# Shaping a minibinder for the cereblon CULT domain

The target is the CULT domain of zebrafish (Danio rerio) cereblon, a substrate receptor of an E3 ubiquitin ligase. The binding site is a stretch of exposed strands and the loops around them. The binder, a 66-residue helical miniprotein, meets it mainly through its N-terminal end and third helix.

Target sequence: CTSLCCKQCQDTEITSKNEIFSLSLYGPMAAYVNPHGYVHETLTVYKASNLNLIGRPSTLHSWFPGYAWTIAQCRTCSSHMGWKFSAVKKDLSPPRFWGLTRSALLPTI

Starting binder: MTLDEFLAIDDPAHKEAARPLAAMVADIRRRGSLADVSPEEFQRVQRLVPEAYEALRRQGKPRFLQ

Modelled complex:
């Protein structure tokens, strides 16, 4: 089974191991710090499902230059899952991806 | 986990890899907070965090992709 699910719900499928890709020099899973001093182990995937987007995209403190982030929550339980990243520059590839917090996913990867 | 908890992880490879990050964070905190740094300084921090993380992962857990 390749499914990665919301840890809180346990059966809400968020993404698949087949969607994992490397954007960072250190592979598809890396740590990033937000401006409030919290470190997030963040997995990058091409596609994700069953997420609600909160608010509008922002470039402020983005971990990925040229991408705006939008908060993503599990549509079932509203737990924080990570962010959708959307390219603000025309020539960035991929044009969109998701950064998912490792601690929010099951099984543990 | 908080950045302080991350920097305090008791692993020799991690502590050595995190030394530049710890120094930079200390300097930033003397002047303000992470929320107040320039975009350029923020990106410098984000380059250092993955280095410390990677050292920790090499010592503690296999990568989920080979």

All structures and binding effects described here are model predictions, and experiments might show something different. Each candidate is made from the running best, initially the starting binder, and compared with it.

## The first and third helices

Binder Phe6, in the first helix, rests against target Val39. What does Phe6→Val do?

Result: The mutation is predicted to be neutral and is not kept. Valine hardly reaches target Val39, while binder Arg63 gains a salt bridge to target Glu41. The ring may be dispensable, or new contacts may offset its loss.

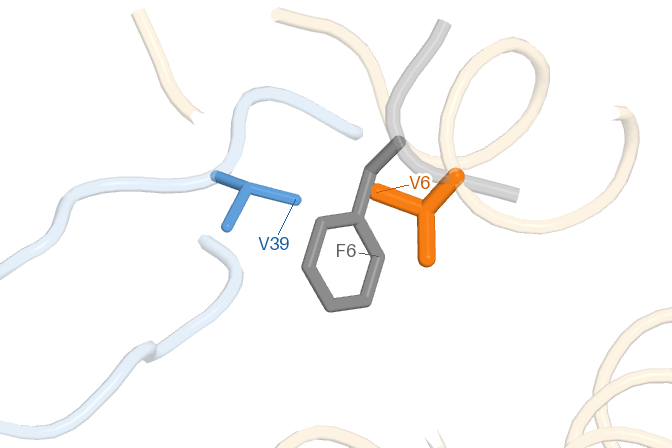
Phe6→Val beside target Val39, with the old side chain in gray, the new one in orange and the target in blue. Here and below, any dashes link polar atoms that lie close in one sampled model; the text goes by what most predictions agree on, which may be fewer bonds.

In the third helix, binder Glu51 touches and hydrogen-bonds to target Tyr26. Binder Tyr53 covers target Met29, Ala30, Ala31 and Glu41, hydrogen-bonding to the last. How do Glu51→Phe and Tyr53→Leu fare together?

Result: This candidate is predicted to bind more weakly and is set aside. Phe51 stays against target Tyr26, but Leu53 retains only target Ala31. Losing the tyrosine's broad face and hydroxyl is a plausible cause, though the two mutations cannot be separated.

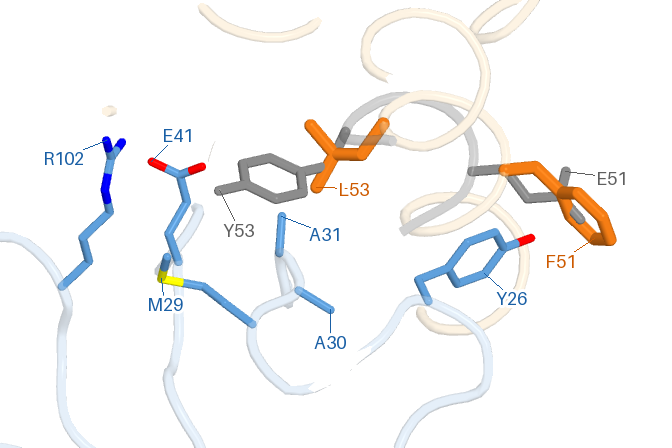
Tyr53→Leu and Glu51→Phe, with target Tyr26, Met29, Ala30, Ala31 and Glu41.

Earlier in that helix, binder Phe42 lies against target His61 and Trp63. What follows from Phe42→Thr?

Result: The change is predicted to be deleterious, so Phe42 stays. Threonine touches target His61 but no longer Trp63, suggesting that a short side chain cannot span these two rings.

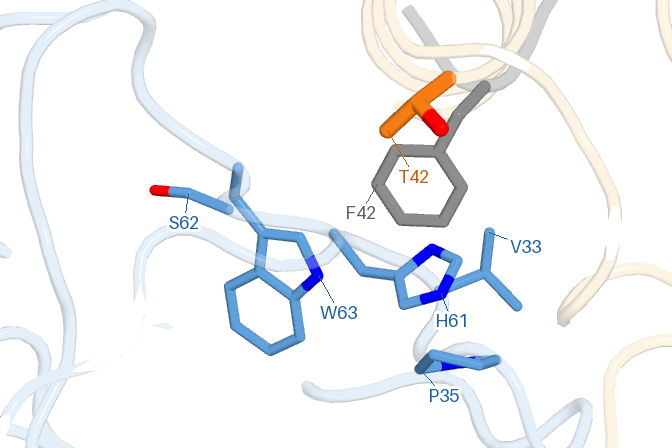
Phe42→Thr near target Pro35, His61 and Trp63.

Suppose Phe42→Tyr, facing target His61 and Trp63, is combined with Tyr53→Ile, facing target Met29 to Ala31 and Glu41. What would you expect?

Result: The pair is predicted to be strongly deleterious and is dropped. Tyr42 adds contacts with target Asn34 and Pro35, plus hydrogen bonds to target Trp63 and the Val33 backbone. Ile53, however, only grazes target Ala31. The loss at position 53 probably outweighs any gain at 42, although burying a new hydroxyl could carry its own cost.

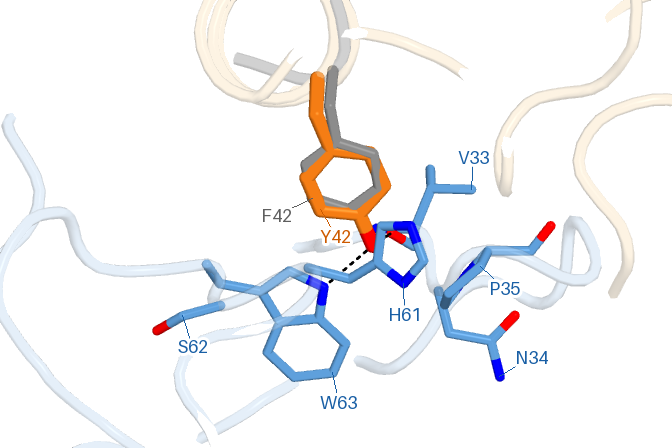
Phe42→Tyr among target Val33, Asn34, Pro35, His61 and Trp63.

## Around the ends of the third helix

Binder Ala35, in the loop before the third helix, hydrogen-bonds through its backbone to target His61. Does Ala35→Ser make a difference?

Result: Weaker binding is predicted, and alanine is retained. Serine sits against target Pro35 and forms a backbone hydrogen bond there in place of the one to target His61. The small addition seems to shift the loop into a less favorable position.

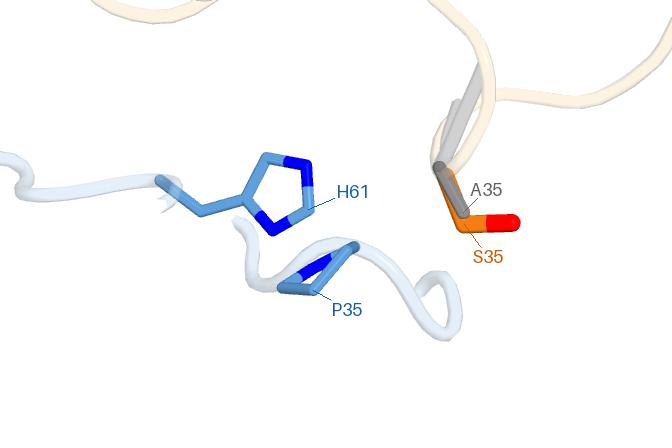
Ala35→Ser with target Pro35 and His61.

Toward the helix's far end, binder Arg57 only brushes target Met29. What happens with Arg57→Phe?

Result: The candidate is predicted to bind far more weakly and is discarded. It has no reliable placement on the target, an effect that the arginine's faint contact does not explain.

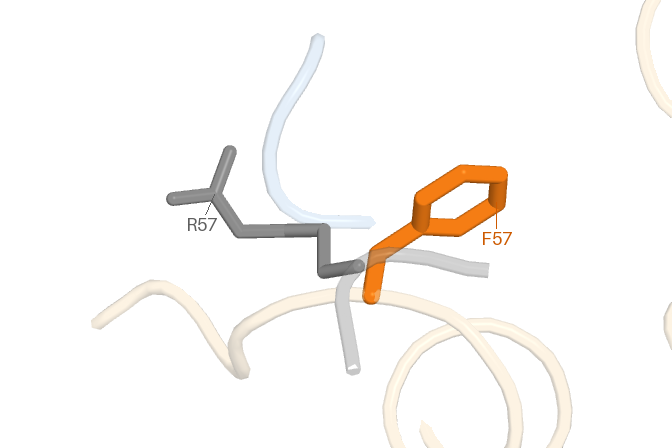
Arg57→Phe, with the old binder laid onto the new pose and no target residue close enough to draw.

One turn back, binder Glu54 leans on target Tyr26. How does Glu54→Ala compare?

Result: The predicted effect is neutral, leaving the running best unchanged. Alanine still touches target Tyr26, so this contact appears not to need the carboxylate.

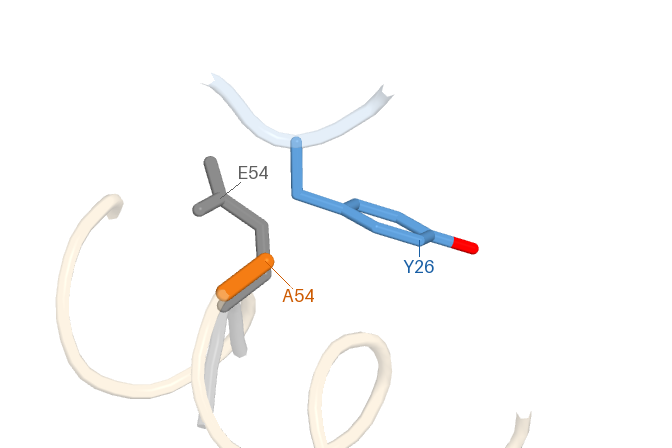
Glu54→Ala beside target Tyr26.

## On and around the target's strands

Binder Leu3, in the first helix, nestles against target Val33, Gly37 and Val39, with a backbone hydrogen bond to that glycine. What does Leu3→Ile bring?

Result: The mutation is predicted to be slightly beneficial, and this candidate becomes the running best. Its partners and hydrogen bond are the same, so they do not explain the gain. Branching nearer the backbone may fit the two valines a little more snugly.

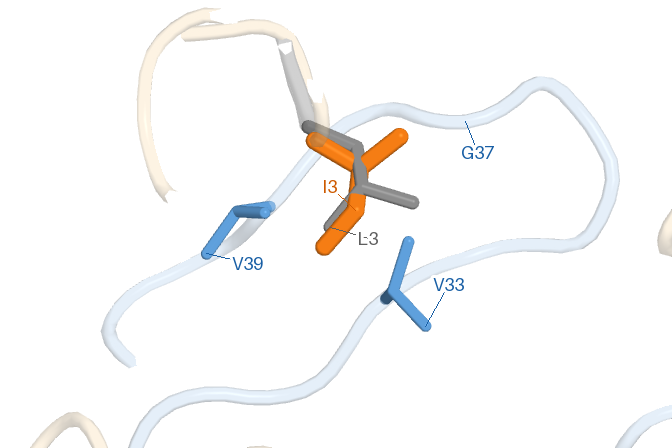
Leu3→Ile against target Val33, Gly37 and Val39.

Binder Ala35 bonds to target His61, while binder Tyr53 spans target Met29 to Ala31 and Glu41. What comes of Ala35→Trp with Tyr53→His?

Result: Much weaker binding is predicted, with no dependable pose, and neither mutation is kept. Tryptophan might crowd the loop, or histidine might be too small to replace tyrosine.

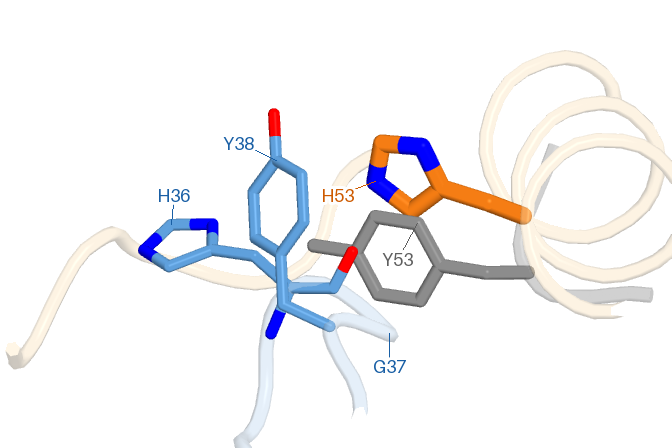
Tyr53→His, with the old binder laid onto the new pose and target His36, Gly37 and Tyr38 drawn.

Binder Ala13, in the second helix, has no lasting contact with the target. Does Ala13→Glu matter?

Result: It is predicted to be neutral and is not carried forward. Glutamate finds no steady partner either, presumably because the position lies outside the interface.

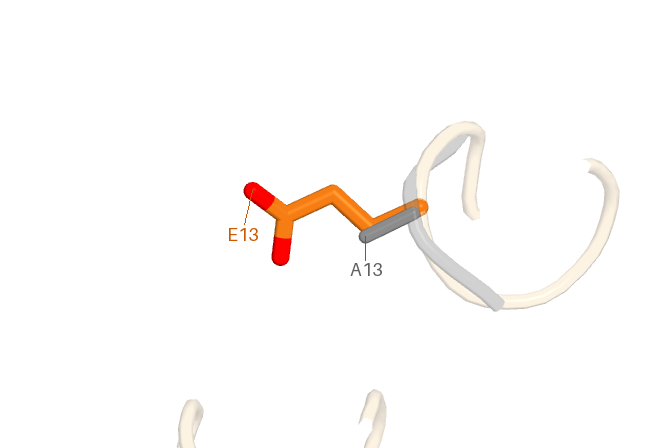
Ala13→Glu, with no target residue close enough to draw.

Binder Thr2 lies against target Tyr38, and binder Tyr53 hydrogen-bonds to the acidic target Glu41. How does Thr2→Ile with Tyr53→Lys turn out?

Result: This combination is predicted to be highly deleterious and is rejected. Its placement is too uncertain to read contacts from. Lysine could in principle pair with glutamate, but it may be a poor substitute for a flat ring, and Ile2 may also contribute.

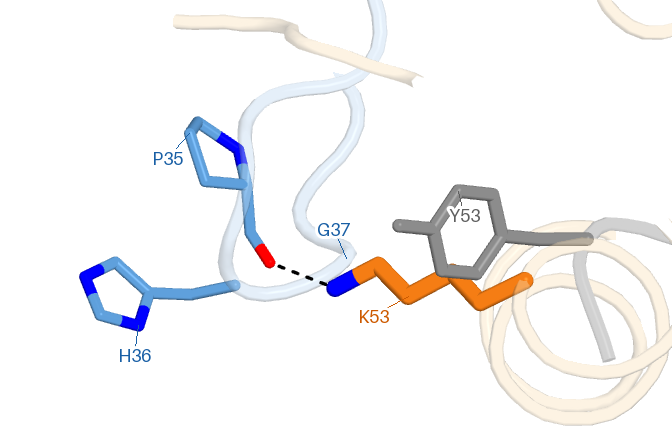
Tyr53→Lys, with the old binder laid onto the new pose and target Pro35, His36 and Gly37 drawn.

Binder Val49, midway along the third helix, sits on target Ala31, Tyr32 and Val33, and binder Phe6 touches target Val39. What about Phe6→Ile with Val49→Phe?

Result: The pair is predicted to bind far more weakly, without a well-defined pose, so the running best stands. Since valine was tolerated at position 6, the likelier cause is a ring too bulky for position 49.

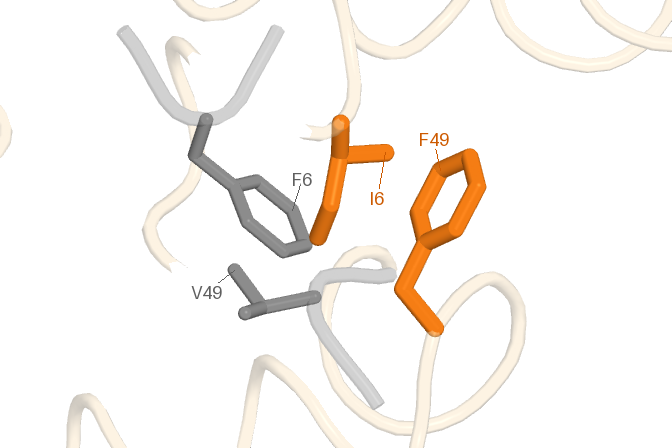
Val49→Phe and Phe6→Ile, with the old binder laid onto the new pose and no target residue close enough to draw.

Now take Val49→Tyr, over target Ala31 to Val33, together with Phe42→Thr, beside target His61 and Trp63. Where does that lead?

Result: A strongly deleterious effect is predicted, no trustworthy pose emerges, and both are dropped. Thr42 alone cost less in the starting binder, which again suggests that position 49 lacks room for a ring.

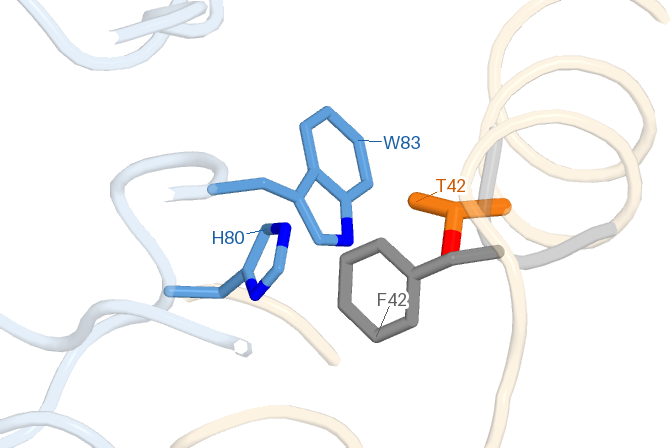
Phe42→Thr, with the old binder laid onto the new pose and target His80 and Trp83 drawn.

Binder Tyr53 and binder Phe64, in the C-terminal tail, both touch target Glu41. What do Tyr53→Trp and Phe64→Gly do?

Result: This candidate is predicted to bind much more weakly and is not adopted. Trp53 keeps target Ala31 and the hydrogen bond to Glu41 but misses Met29 and Ala30, while Gly64 bonds to target Glu41 through its backbone. A poorly fitting ring, a looser tail or both could be responsible.

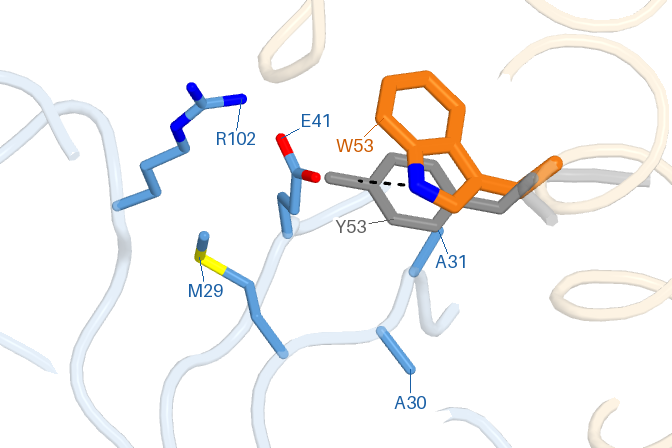
Tyr53→Trp with target Met29, Ala30, Ala31 and Glu41.

## The target's loops and the rim of the site

Binder Phe42 still faces target His61 and Trp63. What is the effect of Phe42→Trp?

Result: The candidate is predicted to bind more tightly and becomes the running best, carrying Ile3 and Trp42. Tryptophan keeps both contacts, reaches target Asn34 and Pro35, and hydrogen-bonds to the target backbone at His61 and Ser62. The indole probably helps by bridging two loops while offering an NH donor that phenylalanine lacks.

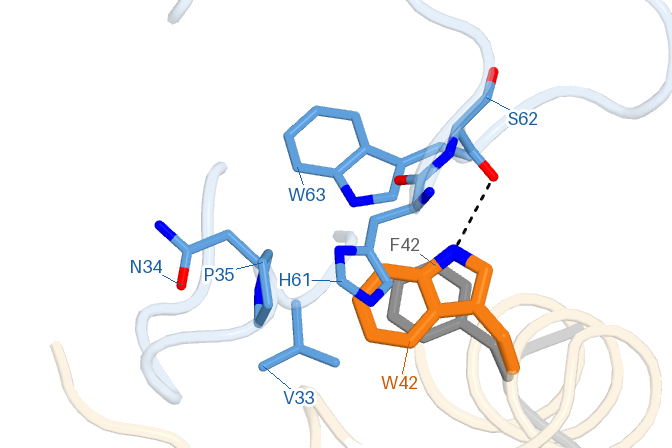
Phe42→Trp among target Asn34, Pro35, His61, Ser62 and Trp63.

Within the third helix, binder Pro50 touches target Tyr26 and Tyr32, and binder Glu51 hydrogen-bonds to target Tyr26. How do Pro50→Ala and Glu51→Arg fare?

Result: Together they are predicted to be beneficial, and both join the running best. Ala50 stays on target Tyr26 and Arg51 only skims it, so added contact is not the explanation. Replacing proline may steady the helix, but neither mutation is tested alone.

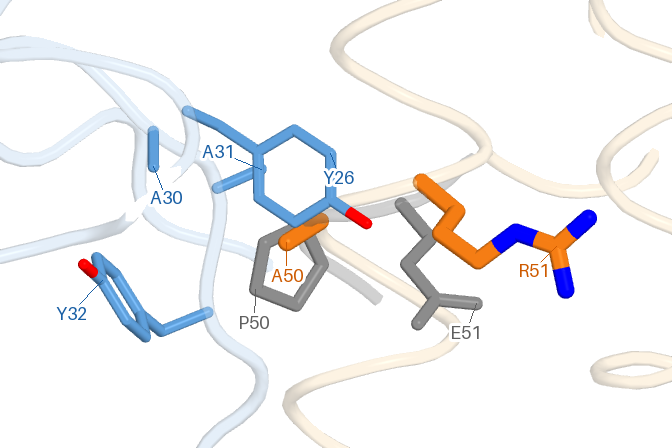
Pro50→Ala and Glu51→Arg near target Tyr26 and Tyr32.

Binder Thr2 touches target Tyr38, and binder Trp42 lies between the target's Pro35 and His61 loops. What happens with Thr2→Asn and Trp42→Leu?

Result: Binding is predicted to weaken, and the pair is set aside. Asn2 still meets target Tyr38, whereas Leu42 holds only target His61 and makes no hydrogen bonds. That resembles threonine's behavior and points to position 42 as the likely cause.

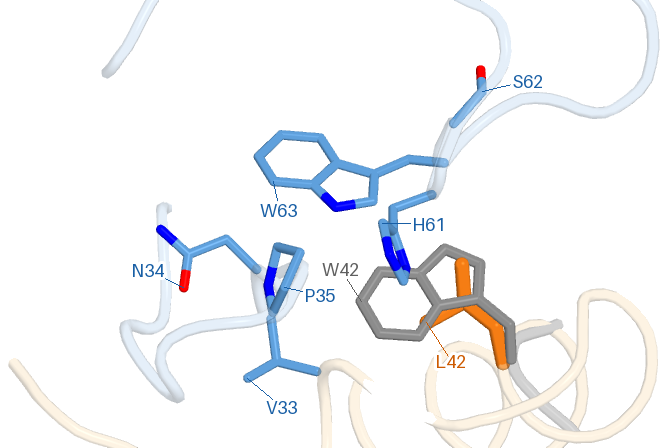
Trp42→Leu among target Asn34, Pro35, His61, Ser62 and Trp63.

Binder Met1 pairs backbone to backbone with target Val39, while binder Arg63, in the tail, has no steady partner. What do Met1→Arg and Arg63→Asp change?

Result: The pair is predicted to be neutral and is not kept. Arg1 preserves the backbone bond, and Asp63 forms a salt bridge with target Arg102. A charge pair on a presumably mobile, water-exposed tail may be worth little.

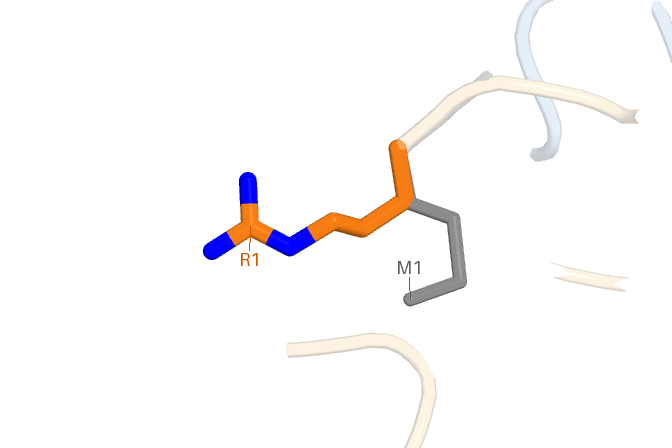
Met1→Arg, with no target residue close enough to draw.

Binder Leu34, in a loop, lightly touches target Val33, Asn34, Pro35 and Gly37, and binder Arg51 skims target Tyr26. How does Leu34→Glu with Arg51→Val compare?

Result: The combination is predicted to be deleterious, so the running best holds. Val51 settles against target Tyr26, but Glu34 only grazes target Pro35, and binder Ala35 loses its bond to target His61. The new charge may disturb the loop, or valine may suit the helix poorly.

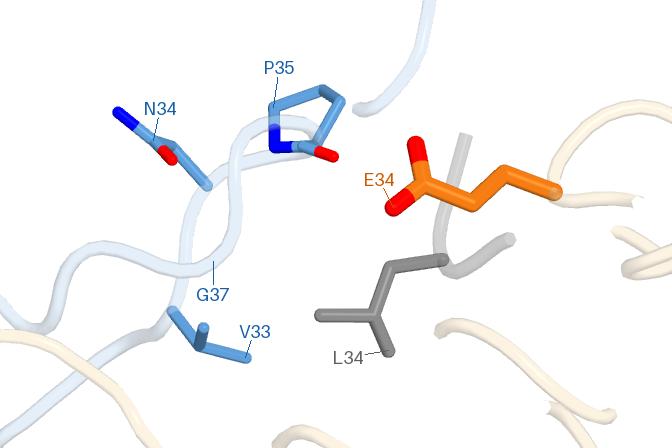
Leu34→Glu near target Val33, Asn34, Pro35 and Gly37.

## The interface as a whole

The overall best design carries Leu3→Ile, Phe42→Trp, Pro50→Ala and Glu51→Arg. It is predicted to bind far more tightly than the starting binder, and its interface is modelled with confidence.

Final binder: MTIDEFLAIDDPAHKEAARPLAAMVADIRRRGSLADVSPEEWQRVQRLVARAYEALRRQGKPRFLQ

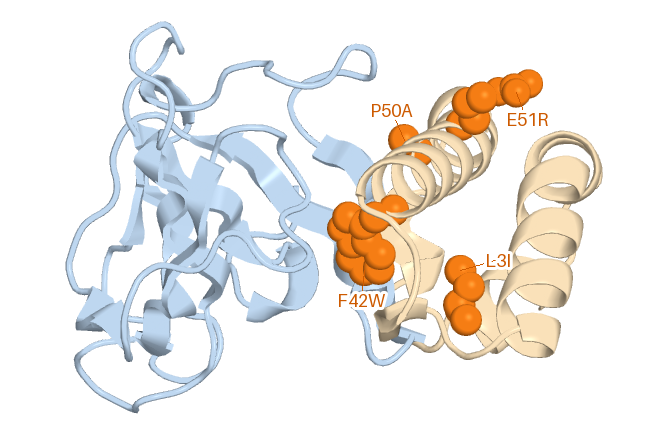
The final complex, with the target in pale blue, the binder in pale orange and side chains that differ from the start as orange spheres.

The predictions favor a third helix with two aromatic anchors. Binder position 42 does best with tryptophan, which reaches both target loops and bonds to the backbone of one. Position 53 appears to want tyrosine, lying over target Met29 to Ala31 and bonding to Glu41. Every candidate that replaces it is predicted to bind more weakly, although each carries a second mutation. Between the anchors, the predictions favor a compact valine at 49 and the Ala50 and Arg51 pair.

At the binder's N-terminal end, backbone hydrogen bonds to target Gly37 and Val39 accompany a branched hydrophobic side chain at position 3, where isoleucine is slightly preferred. Binder positions 6, 13 and 54 each tolerate the single mutation tried, and a new salt bridge from the tail brings no evident gain. The predictions argue against smaller, nonaromatic side chains at 42, serine at 35, phenylalanine at 57 and, less certainly, bulky rings at 49.